# Mutating a nanobody against a Vibrio YacL family protein

The target was a YacL family protein from Vibrio, or possibly one domain of it: MEYEFTRNIFLGEYYVRCEMGYEVVARWLQEEIATSSDKIEQINEIISQSKSNPTKTFQYLGQEISVVFEDGEVLIRENCTGQPLELEEDFSIYESESESSCGLVDFESFLASWSEFIR

The starting nanobody, numbered sequentially along its chain, was: QVQLVESGGGLVQPGGSLRLSCAASGSNFSFLDLGWYRQAPGKQRELVAHILATGRINYADSVKGRFTISRDNAKNTVYLQMNSLKPEDTAVYYCNEDSDRYSSSTGERTNGLDSWGQGTQVTVSS

Every structure and every effect on binding described here came from computer prediction, and none was measured.

1. The first mutant changed arginine 101 to alanine, tyrosine 102 to arginine and serine 104 to aspartate, all in CDR3, and ranked far lower. Arg101 had formed a salt bridge with the target's Glu4. Tyr102 had rested against target Tyr3, Phe5 and Phe117, while the backbones of Tyr102 and Ser104 had paired with the target strand. The mutant could not be placed reliably on the target, suggesting that this stretch was an anchor, although no single mutation could be blamed.

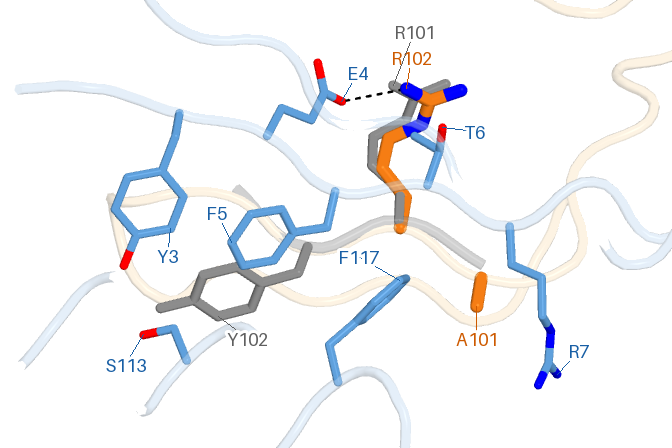
Tyrosine 102 to arginine and arginine 101 to alanine near target Tyr3 to Arg7 and Phe117, with old side chains gray, new ones orange and target residues blue. Here and below, any dashes link polar atoms that lie close in one sampled model; some don't hold up in repeat predictions, and the text doesn't count them.

2. Changing asparagine 111 to tyrosine in CDR3 was predicted to strengthen binding. The asparagine had only grazed the target's Ile9, and the tyrosine made no consistent contact, so the contacts did not explain the gain. This mutant became the parent sequence.

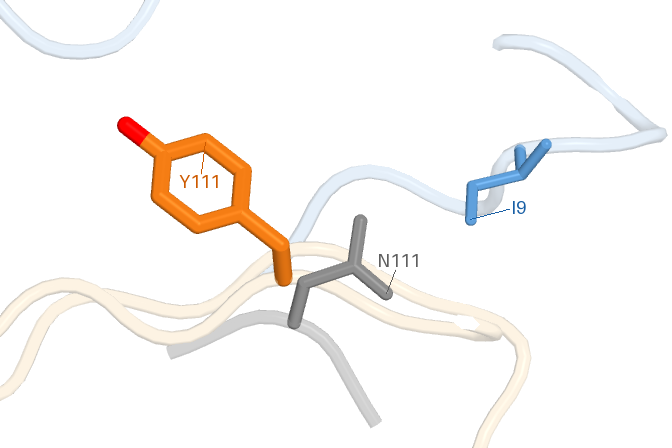
Asparagine 111 to tyrosine, with target Ile9.

3. Aspartate 100 to glutamate, in CDR3, gave a poorer predicted binder. The longer acid kept the backbone hydrogen bond to the target's Arg7 and added a salt bridge to it. However, the nanobody's Asp33 and Ser99 lost their hydrogen bonds to target Tyr15 and Asn8, respectively, which may have outweighed the new charge pair. The parent sequence stayed.

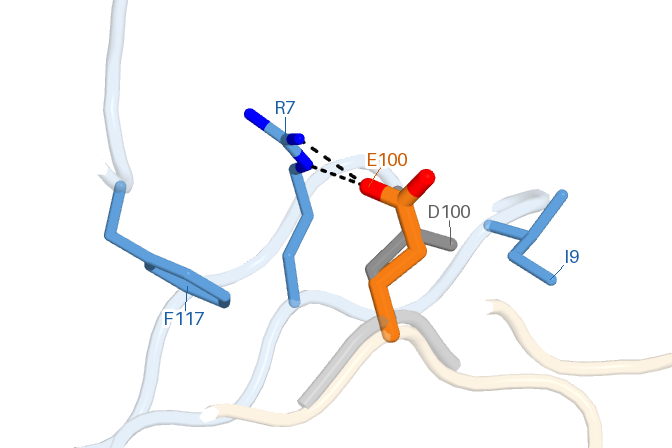
Aspartate 100 to glutamate, with target Arg7, Ile9 and Phe117.

4. Threonine 54 to serine in CDR2, combined with serine 99 to aspartate and tyrosine 111 to asparagine in CDR3, came out behind in the prediction. Lacking threonine's methyl group, Ser54 only brushed the target's Tyr15, and the nanobody's Asp33 also let go of that ring. Position 99 traded a hydrogen bond to target Asn8 for contact with Thr6, and Asn111 skimmed Ile9. Some contacts formed elsewhere, but the mutations, whose effects could not be separated, were dropped.

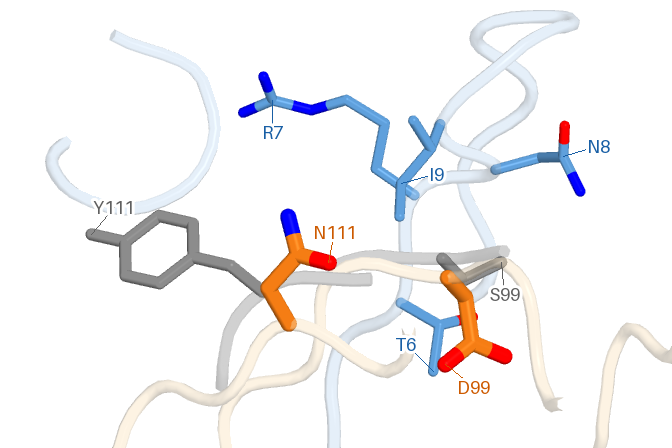
Serine 99 to aspartate and tyrosine 111 to asparagine, with target Thr6 to Ile9.

5. Aspartate 98 to asparagine, in CDR3, left predicted binding about the same. The amide kept the hydrogen bonds to the target's Asn8 and Ile9 and the contact with Phe10, although the nanobody's Asp33 no longer leaned on target Tyr15. A negative charge was apparently unnecessary at position 98. The parent sequence was retained.

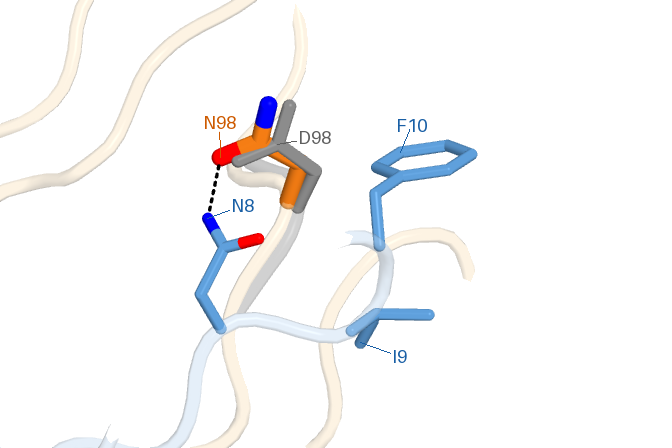
Aspartate 98 to asparagine, with target Asn8, Ile9 and Phe10.

6. Serine 99 to aspartate, now on its own, underperformed in silico. Again the hydrogen bond to the target's Asn8 gave way to contact with Thr6, and the nanobody's Asp33 lost its hold on target Tyr15. This mutation could therefore have accounted for much of the decline in mutant 4, and it was not kept here.

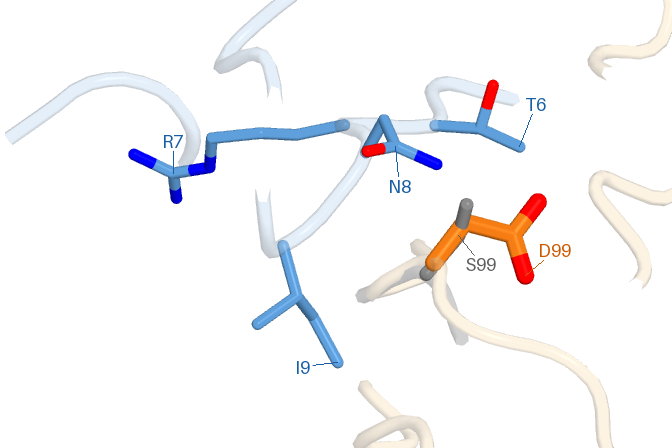
Serine 99 to aspartate, with target Thr6 to Ile9.

7. A CDR3 mutant combining aspartate 98 to valine, serine 99 to aspartate and glycine 112 to serine outperformed the parent sequence in silico. Val98 gave up the hydrogen bonds to the target's Asn8 but kept the backbone bond to Ile9 and the contact with Phe10, a ring that framework Leu47 now also reached. Asp99 lay against target Thr6, and Ser112, like the glycine, hardly reached Ile9. In CDR1, Phe31 loosened from target Arg17, and Asp33 lost its bonds to Asn8 and Tyr15.

Since Asp99 alone had been unfavorable, its partners apparently offset it or changed its effect. Valine plausibly suited the hydrophobic Ile9 and Phe10 loop, but it was never tested alone. All three mutations entered the parent sequence.

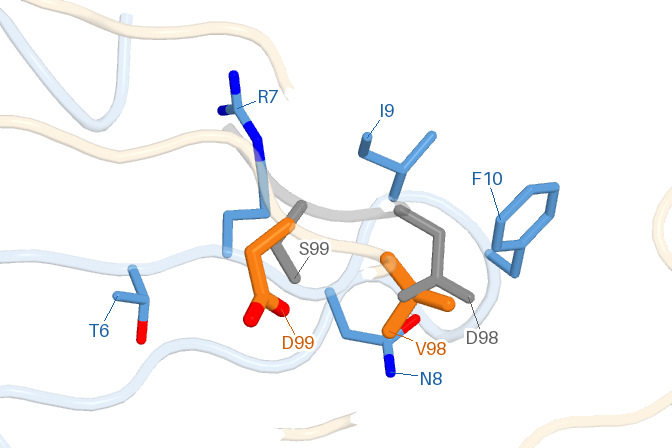
Aspartate 98 to valine and serine 99 to aspartate, with target Thr6 to Phe10.

8. Aspartate 100 to glutamate, glutamate 108 to arginine and tyrosine 111 to asparagine, all in CDR3, together made a better predicted binder. Asp100 had by now formed a salt bridge with the target's Arg7, which Glu100 preserved. Position 108 had no lasting contact before or after, and Asn111 touched target Ile9 more lightly than the tyrosine had come to do. Nearby, the nanobody's Arg101 gained a hydrogen bond to target Thr6, and Arg109 gained one to the backbone of Glu116. The charge reversal may have suited this acidic target, though the credit could not be divided. This became the parent sequence.

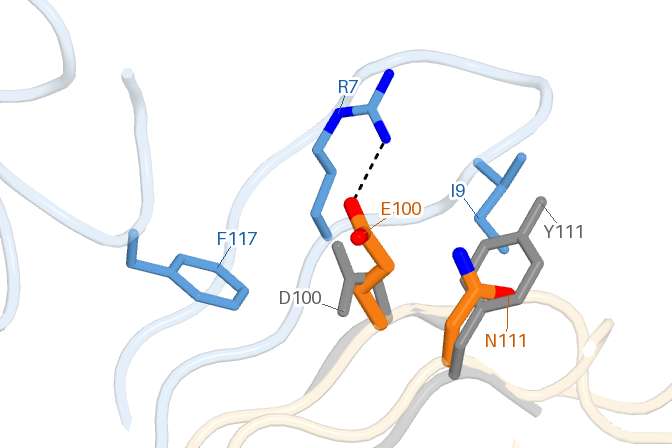
Aspartate 100 to glutamate and tyrosine 111 to asparagine, with target Arg7, Ile9 and Phe117.

9. Phenylalanine 31 to tyrosine in CDR1, asparagine 58 to histidine in CDR2 and leucine 113 to tyrosine in CDR3 were together predicted to weaken binding greatly. Tyr31 and His58 made fuller contact with the target's Arg17 and Leu11, respectively, and Tyr113 met Ile9 as the leucine had. The contacts thus offered no explanation, and the mutant was set aside.

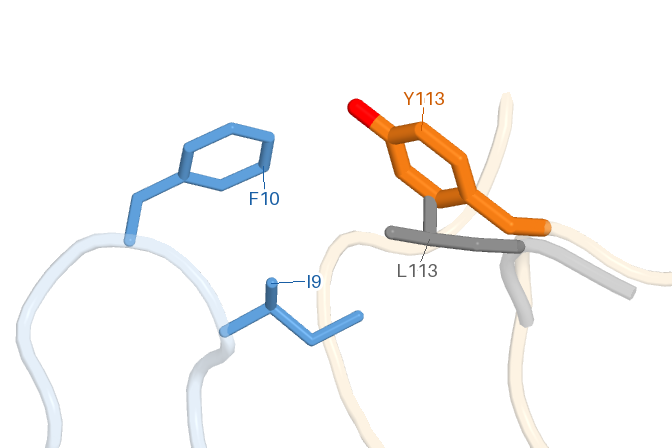
Leucine 113 to tyrosine, with target Ile9 and Phe10.

10. Serine 105 to aspartate, in CDR3, ranked level with the parent sequence. Both residues made a hydrogen bond to the target's Glu2 through their backbone, which probably explained why the side chain mattered little. The serine was kept.

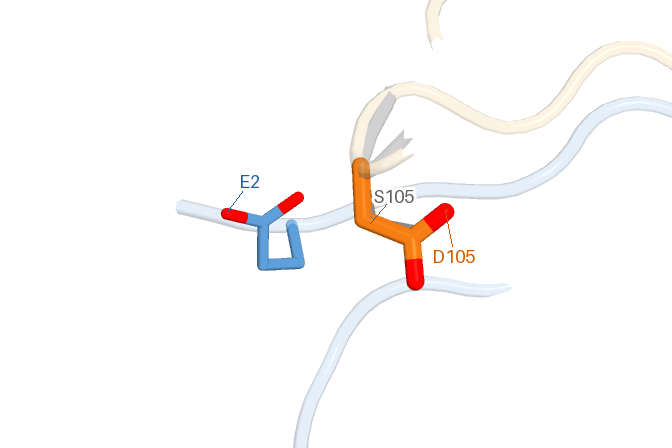
Serine 105 to aspartate, with target Glu2.

11. Leucine 113 to tryptophan, in CDR3, made a much poorer predicted binder. The tryptophan still lay against the target's Ile9, but His50 in CDR2 lost its hydrogen bond to target Asn8. The bulky ring may have disturbed the fit around this target loop, and the tyrosine in mutant 9 might also have been too large. Leucine stayed.

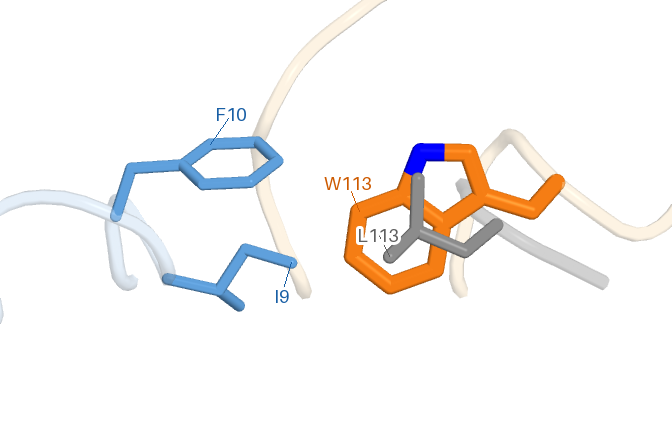
Leucine 113 to tryptophan, with target Ile9 and Phe10.

12. Phenylalanine 31 to valine in CDR1, histidine 50 to asparagine in CDR2 and serine 103 to aspartate in CDR3 came out far behind in the prediction. His50 had bonded to the target's Asn8 and rested on Leu11, whereas the smaller Asn50 merely grazed Phe10. Val31 lost the faint contact with target Arg17. Asp103 brought a negative charge close to target Glu4, and the nanobody's Ser104 and Ser105 lost their bonds to Glu2. Both lost contacts and repulsion were plausible causes, and nothing was carried forward.

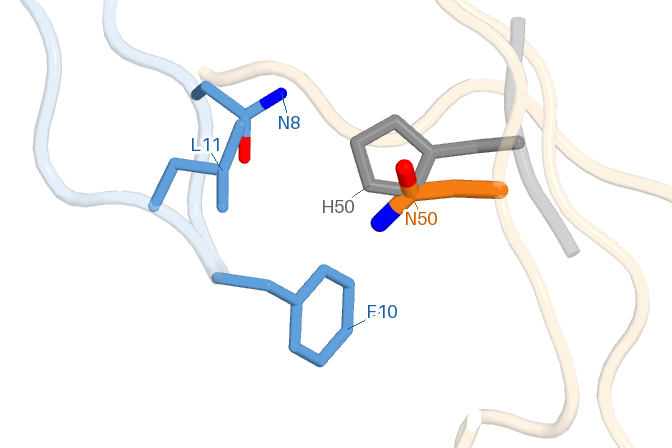
Histidine 50 to asparagine, with target Asn8, Phe10 and Leu11.

13. Returning glutamate 100 to aspartate in CDR3 made little difference in silico. The shorter acid kept the backbone bond and salt bridge to the target's Arg7, although the nanobody's Arg109 lost its bond to target Glu116. Either acid served in this setting, suggesting that the gain in mutant 8 owed more to its other mutations. Glu100 remained.

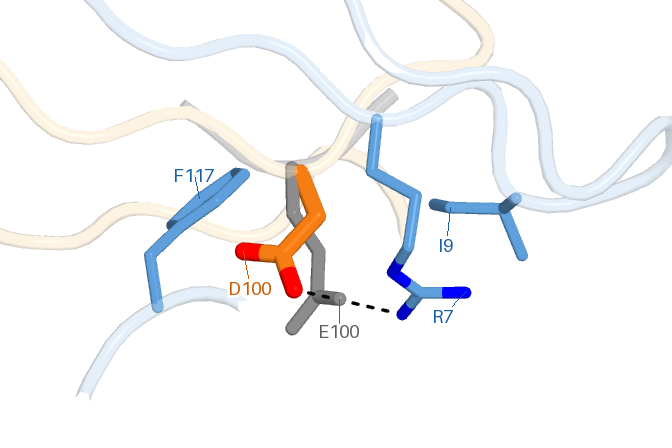
Glutamate 100 to aspartate, with target Arg7, Ile9 and Phe117.

14. Aspartate 99 to tyrosine, in CDR3, ranked far lower. The aspartate had sat against the target's Thr6, whereas the tyrosine only skimmed Thr6, Arg7 and Ile9. The nanobody's Arg101 moved against target Glu4, but His50 lost its bond to Asn8. A position that had accommodated serine and aspartate seemed poorly suited to a large ring, and the parent sequence stood.

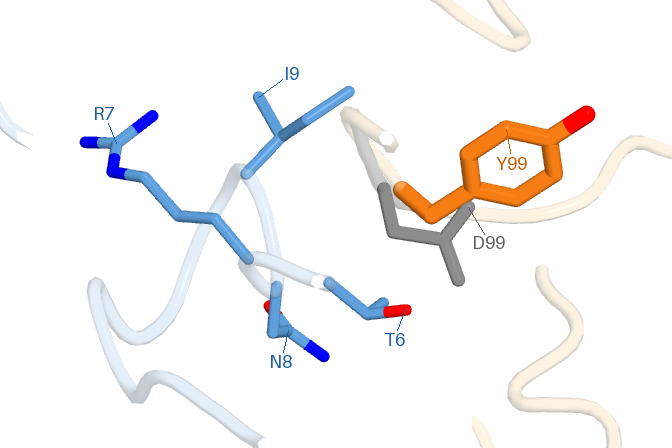
Aspartate 99 to tyrosine, with target Thr6 to Ile9.

15. Phenylalanine 31 to leucine in CDR1, with arginine 109 to lysine and leucine 113 to glutamate in CDR3, was predicted to weaken binding sharply. Leu31 remained marginal at the target's Arg17. Lys109 still touched target Phe117 but, lacking arginine's branched hydrogen-bonding head, lost the bonds to the backbone of Glu116 and Phe117. Glu113 put a charge against the target's hydrophobic Ile9, and the nanobody's His50 again released Asn8. Any of these could have contributed, and the mutant was discarded.

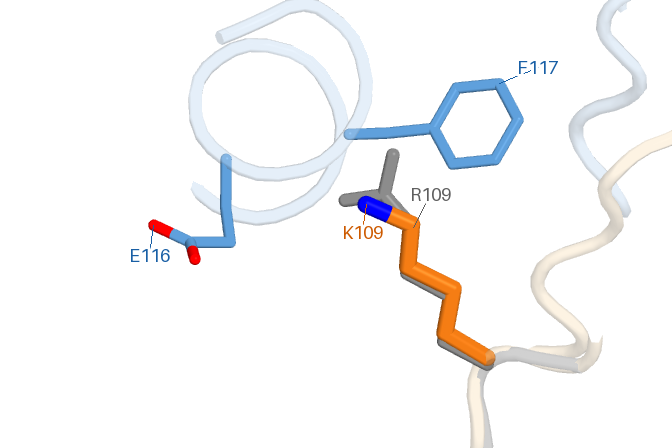
Arginine 109 to lysine, with target Glu116 and Phe117.

The best design overall was mutant 8, which ranked far above the starting nanobody and had a confidently predicted interface. It differed from the start by Val98, Asp99, Glu100, Arg108 and Ser112: QVQLVESGGGLVQPGGSLRLSCAASGSNFSFLDLGWYRQAPGKQRELVAHILATGRINYADSVKGRFTISRDNAKNTVYLQMNSLKPEDTAVYYCNEVDERYSSSTGRRTNSLDSWGQGTQVTVSS

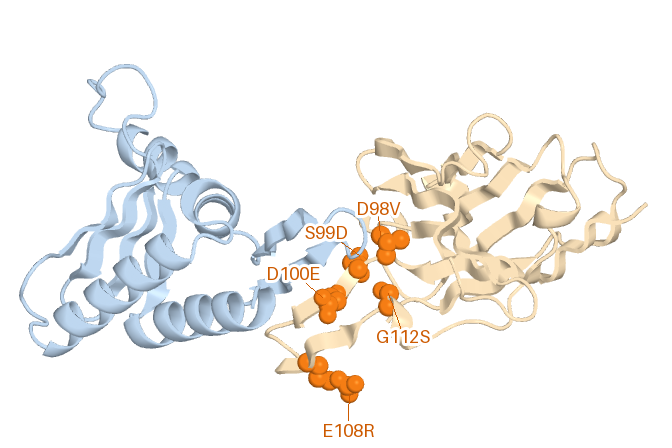
The whole final complex, with the target pale blue, the nanobody pale orange and the side chains that differ from the start as orange spheres.

The predictions favored a CDR3 whose backbone, at positions 98, 100, 102 and 104, paired with the target from Ile9 back to Tyr3. Along that stretch they favored a small residue at 99, either acid at 100 facing target Arg7, arginine at 101 facing Glu4, and tyrosine at 102 among Tyr3, Phe5 and Phe117. Arg109 held the backbone of the target's helix.

Around the target's loop from Ile9 to Leu11, the favored surface was largely hydrophobic, built from the nanobody's Tyr37, Leu47, Leu52, Val98 and Leu113. His50 bonded to target Asn8, and Arg56 paired with Glu13. Several of these preferences rested on combined mutations or on contacts alone.

The predictions argued most directly against a large aromatic ring at 99 or 113. Less certainly, they argued against a charge at 113, an acid at 103 beside the target's Glu4, and replacing His50, Arg109 or the anchoring residues at 101, 102 and 104.